The target was a bacterial transcriptional regulator of the Rrf2 family: MSASSRFAVAVHILALLETNANQALSSSSIAASVNTNPVVIRRILGRLNKAGLVHTEYGADGGTRLARAAHEITLNDIYHATENCRILPLHASSPNQDCRCGRTIQPVLSSIFSSAEAAMQQVLANKSLAEVVREMQAQAKPPVVQPS

The starting design was an 83-residue minibinder: SRNERIKREVLSFLRYLIRKTKSPRFRQQLEQDLRDVENMPDFKEQSAMEVLAEIEFDLEELPPDEKDEFKKILEGLMEEIKQ

The site comprised the target's helical residues Arg6, Pro38, Val39, Val40, Arg42, Arg43, Ile44, Arg47, Lys50 and Thr82, with Thr36, Asn37, Asn84 and Cys85 in loops. All structures and binding effects described here were computed, not measured. Each mutant carried replacements in the binder and was compared with the template, the best design up to that point.

## Mutant 1: E54Q

Glu54, in binder helix 3, formed salt bridges with target Arg6 and Arg47 and packed against Val40 and Arg43. E54Q was predicted to diminish binding sharply. No reliable bound structure emerged, but neutral glutamine presumably could not replace a carboxylate between two arginines.

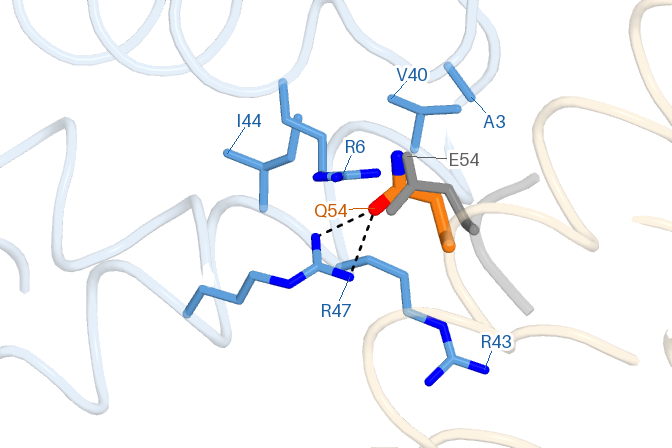
E54Q beside target Arg6, Arg43 and Arg47, with the old side chain gray, the new one orange and target residues blue. Dashes in these pictures mark polar contacts in a single prediction; some don't hold up in repeat predictions, and the text doesn't count them.

## Mutant 2: V51H

Binder Val51, also in helix 3, rested against target Val39. Histidine here was expected to reduce affinity greatly. The complex could not be modelled with confidence; the larger, polar ring may have fitted this hydrophobic contact poorly.

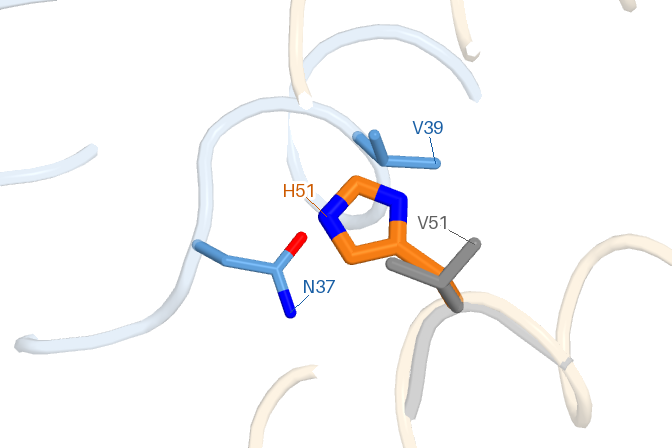
V51H, overlaid on the template's pose, near target Asn37 and Val39.

## Mutant 3: D33A

From binder helix 2, Asp33 paired with target Arg42 and Arg43. D33A was predicted to impair binding severely. The mutant's placement was uncertain, though losing both salt bridges was a likely cause.

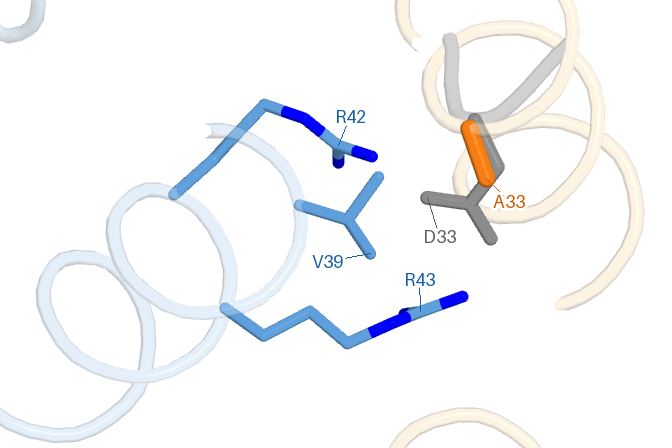
D33A, overlaid on the template's pose, near target Val39, Arg42 and Arg43.

## Mutant 4: E54D

E54D shortened the acid bridging target Arg6 and Arg47 by one methylene. It was predicted to diminish binding and yielded no dependable pose. Since aspartate kept the charge, reach probably mattered too.

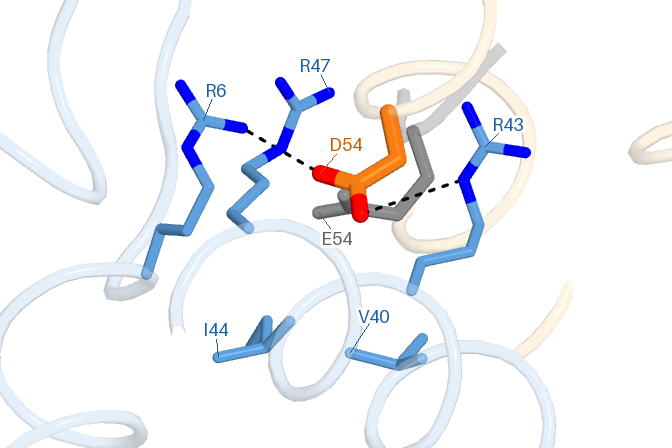
E54D with target Arg6, Val40, Arg43 and Arg47.

## Mutant 5: Q29E

Gln29, in binder helix 2, only grazed target Arg42 and Arg43. Q29E was expected to enhance affinity, and it became the template. Glu29 made no closer contact, so any benefit may have come from longer-range attraction to the arginines.

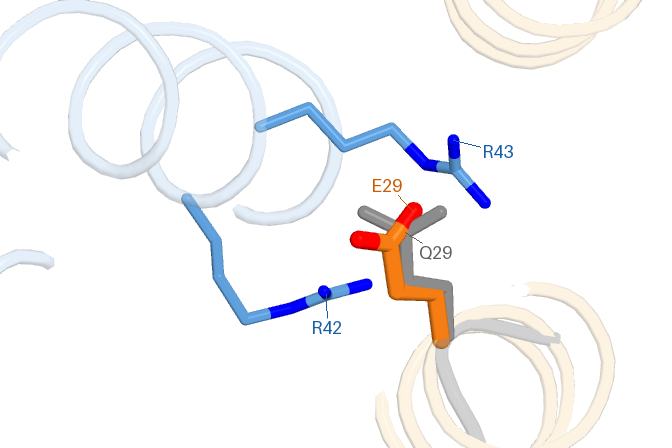
Q29E near target Arg42 and Arg43.

## Mutant 6: L30V/S47T/E60K

Binder Leu30, Ser47 and Glu60 lightly brushed target Arg43, Asn37 and Asn84, respectively. Together, the replacements were predicted to boost binding, and all were carried forward. Thr47 now packed against target Asn37, while Val30 and Lys60 stayed peripheral. Target Arg6 gained a hydrogen bond to the binder's Ala53 backbone and packing from Glu54, although binder Glu50 lost its bond to Thr36. No single replacement could be credited.

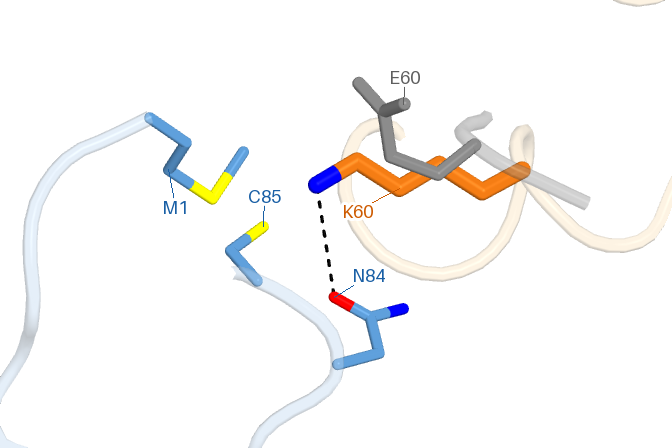
E60K near target Asn84 and Cys85.

## Mutant 7: D36E/F57H/K60E

Binder Asp36 packed on target Pro38 and Val39 and paired with Arg42; Phe57 lay against Arg6, Arg47 and Asn84; Lys60 skimmed Asn84. The combination was predicted to impair binding. Glu36 kept the salt bridge but left Pro38, and Glu60 made no lasting contact. His57 hydrogen-bonded to both of its arginine neighbours and the target's Thr82 backbone, but left Asn84. The new bonds may not have offset the lost packing, though the replacements' effects were inseparable.

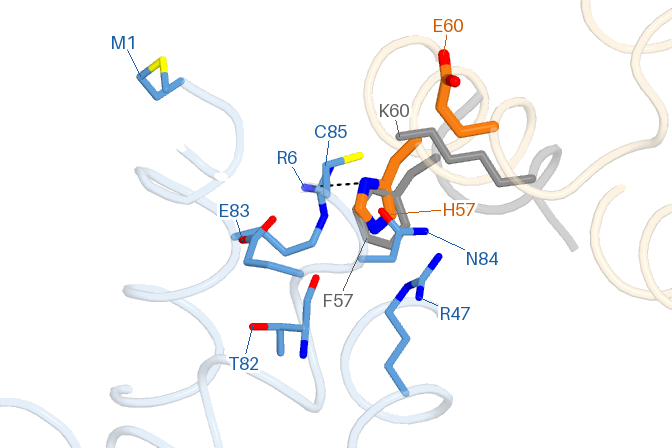
F57H/K60E with target Arg6, Arg47, Thr82 and Asn84.

## Mutant 8: E54Q

In this template, binder Glu54 still bridged target Arg6 and Arg47 and packed on Arg6 and Val40. E54Q was expected to reduce affinity. Gln54 packed against Val40 and Arg43 but formed neither salt bridge. Binder Glu61 switched from target Lys50 to Arg47, apparently without compensating.

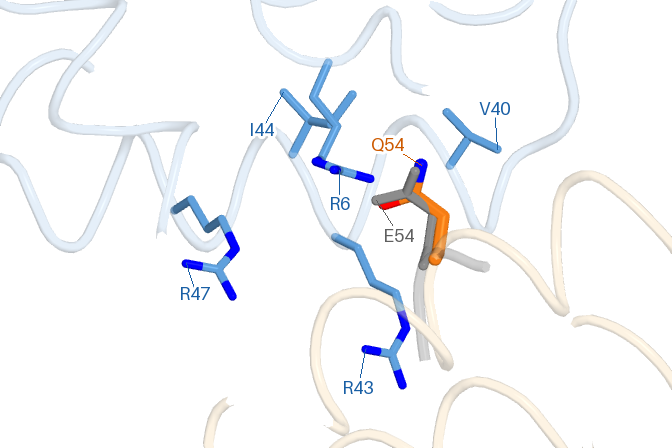
E54Q among target Arg6, Val40, Arg43 and Arg47.

## Mutant 9: M40A

Met40, in a binder loop, lay across target Asn37, Pro38 and Val39. Truncation to alanine was predicted to improve binding, giving a new template. Ala40 scarcely reached Asn37, but that target residue gained packing from binder Val51 and a backbone hydrogen bond with Asp36. Binder Glu50 moved its hydrogen bond from Asn37 to Thr36. Removing bulk may have let the neighbours settle more favourably.

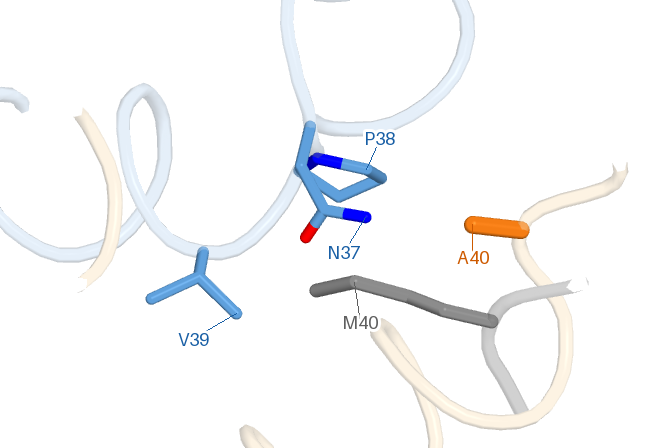
M40A beside target Asn37, Pro38 and Val39.

## Mutant 10: E61D

Binder Glu61 formed a salt bridge with target Lys50. E61D was predicted to leave binding essentially unchanged and was not retained. Asp61 had no persistent target contact, suggesting that the bridge contributed little.

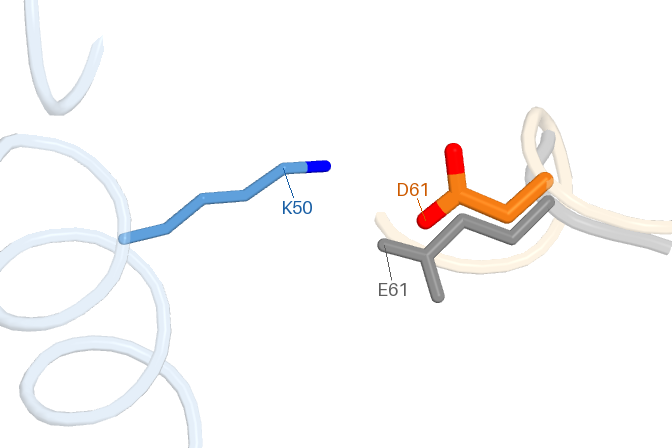
E61D near target Lys50.

## Mutant 11: Q32E

Gln32, in binder helix 2, packed against target Arg42. With Q32E, expected affinity stayed about the same, as did the template. Glu32 kept the packing and added a salt bridge, perhaps redundant because binder Asp33 and Asp36 already engaged that arginine.

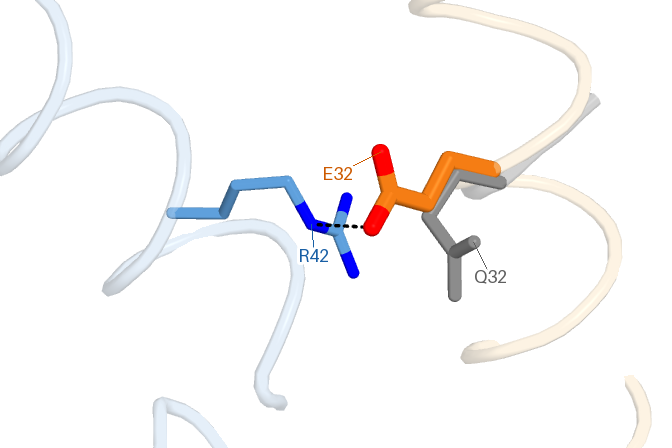
Q32E beside target Arg42.

## Mutant 12: E50S

Glu50, in binder helix 3, hydrogen-bonded to target Thr36. Serine was predicted to diminish binding. It made only glancing contact with Thr36 and Val40 and was probably too short to keep the bond. A new salt bridge between binder Glu29 and target Arg43 did not appear to make up for it.

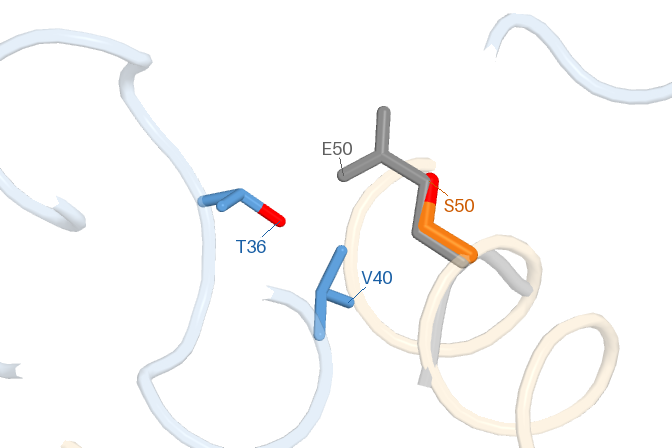
E50S near target Thr36 and Val40.

## Mutant 13: Q32E/D36Q/A48I

Binder Gln32 lay against target Arg42, Asp36 engaged Asn37, Pro38 and Arg42, and Ala48 had no regular target contact. A large reduction in affinity was expected for this mutant. Gln36 traded those contacts for packing on Val39, Glu32 merely packed on Arg42, and Ile48 stayed off the interface. As Q32E alone had been neutral, D36Q was the likeliest cause, although A48I could not be excluded.

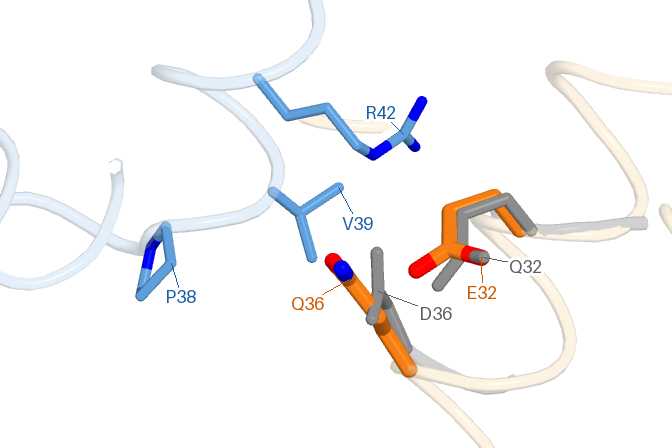
D36Q/Q32E near target Pro38, Val39 and Arg42, with the template overlaid on the new pose.

## Mutant 14: I55E

Ile55, in binder helix 3, packed against target Arg43. I55E was predicted to impair binding strongly. Both Glu55 and binder Glu29 formed salt bridges with that arginine, while binder Glu54 lost its backbone hydrogen bond to Arg47. Nonpolar packing probably served better here than another charge among the binder's acids.

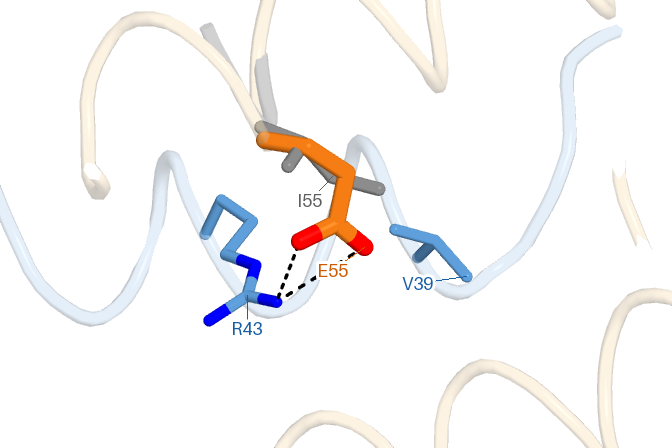
I55E with target Val39 and Arg43.

## Mutant 15: E29D/D36S/V51T

Binder Glu29 lay loosely by target Arg42 and Arg43, Asp36 held Asn37, Pro38 and Arg42, and Val51 packed on Asn37 and Val39. These replacements were predicted to diminish binding greatly. Asp29 remained marginal, Ser36 made only a hydrogen bond to Arg42, and Thr51 hydrogen-bonded to Asn37 while still touching Val39. Losing the salt bridge at position 36 plausibly contributed, but it was not tested alone.

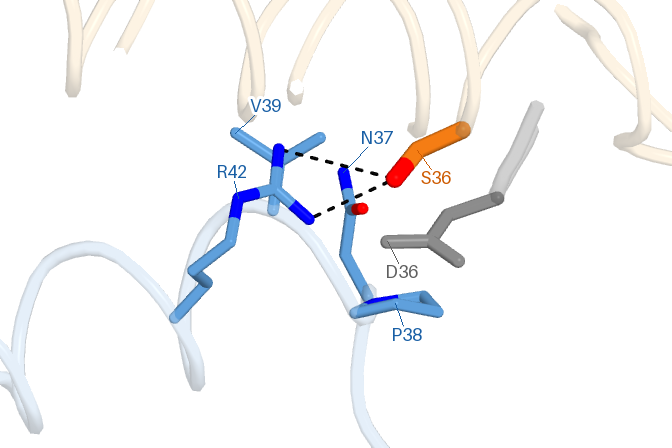
D36S beside target Asn37, Pro38, Val39 and Arg42.

## Mutant 16: E54Q

Binder Glu54 now packed on target Arg6, Val40, Arg43 and Ile44, with salt bridges to Arg6 and Arg47. The amide was expected to reduce affinity drastically. Gln54 packed on Arg43 and hydrogen-bonded to the Val40 backbone, but both bridges disappeared, again pointing to a need for charge.

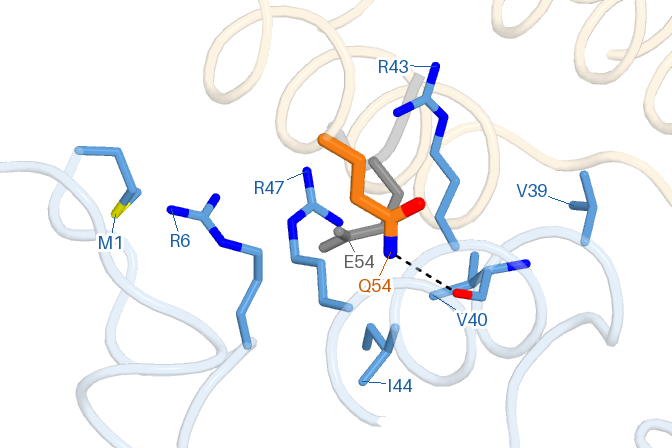
E54Q amid target Arg6, Val40, Arg43, Ile44 and Arg47.

## Mutant 17: D58L

Asp58, in binder helix 3, paired with target Arg43 and Arg47. D58L was predicted to impair binding. Leucine hardly met Arg43, and binder Glu54 and Ile55 also lost contacts, suggesting that the acid had steadied this stretch against the arginines.

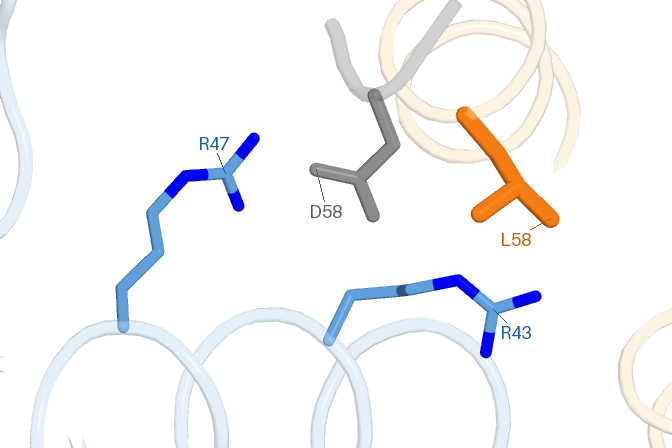
D58L near target Arg43 and Arg47.

## The resulting design

The best design was mutant 9, which carried Q29E/L30V/M40A/S47T/E60K and was predicted to bind far better than the starting design, with a confidently modelled interface: SRNERIKREVLSFLRYLIRKTKSPRFRQEVEQDLRDVENAPDFKEQTAMEVLAEIEFDLKELPPDEKDEFKKILEGLMEEIKQ

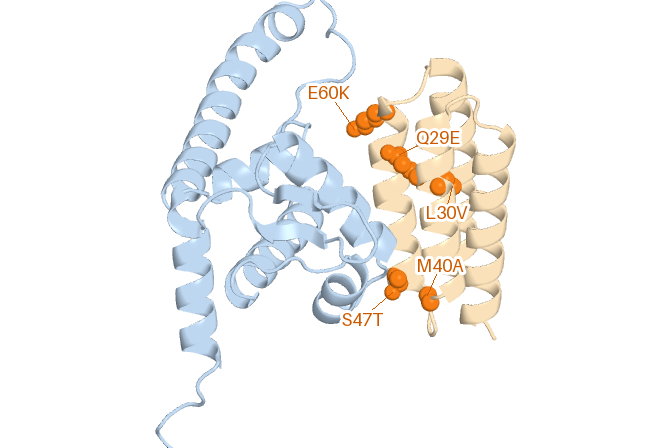
The final complex, with the target pale blue, the binder pale orange and side chains differing from the start as orange spheres.

The predictions favoured well-placed acids against this arginine-rich target. Binder position 54 needed both the charge and the length of glutamate to span target Arg6 and Arg47. Asp33 served target Arg42 and Arg43, and Asp58 served Arg43 and Arg47. Binder Glu29 helped from the periphery, and Glu50 supplied the reach to bond with target Thr36. Asp36 and Phe57 also appeared worth keeping, although they were replaced only in combinations.

Between the acids, the models preferred nonpolar packing, with binder Val51 on target Val39 and Ile55 on Arg43, and a small residue at position 40. They argued against neutralizing the central acids, shortening Glu54, or introducing histidine at position 51 or glutamate at 55. Salt bridges were not valuable in themselves: adding one at position 32 or removing one at 61 made little predicted difference.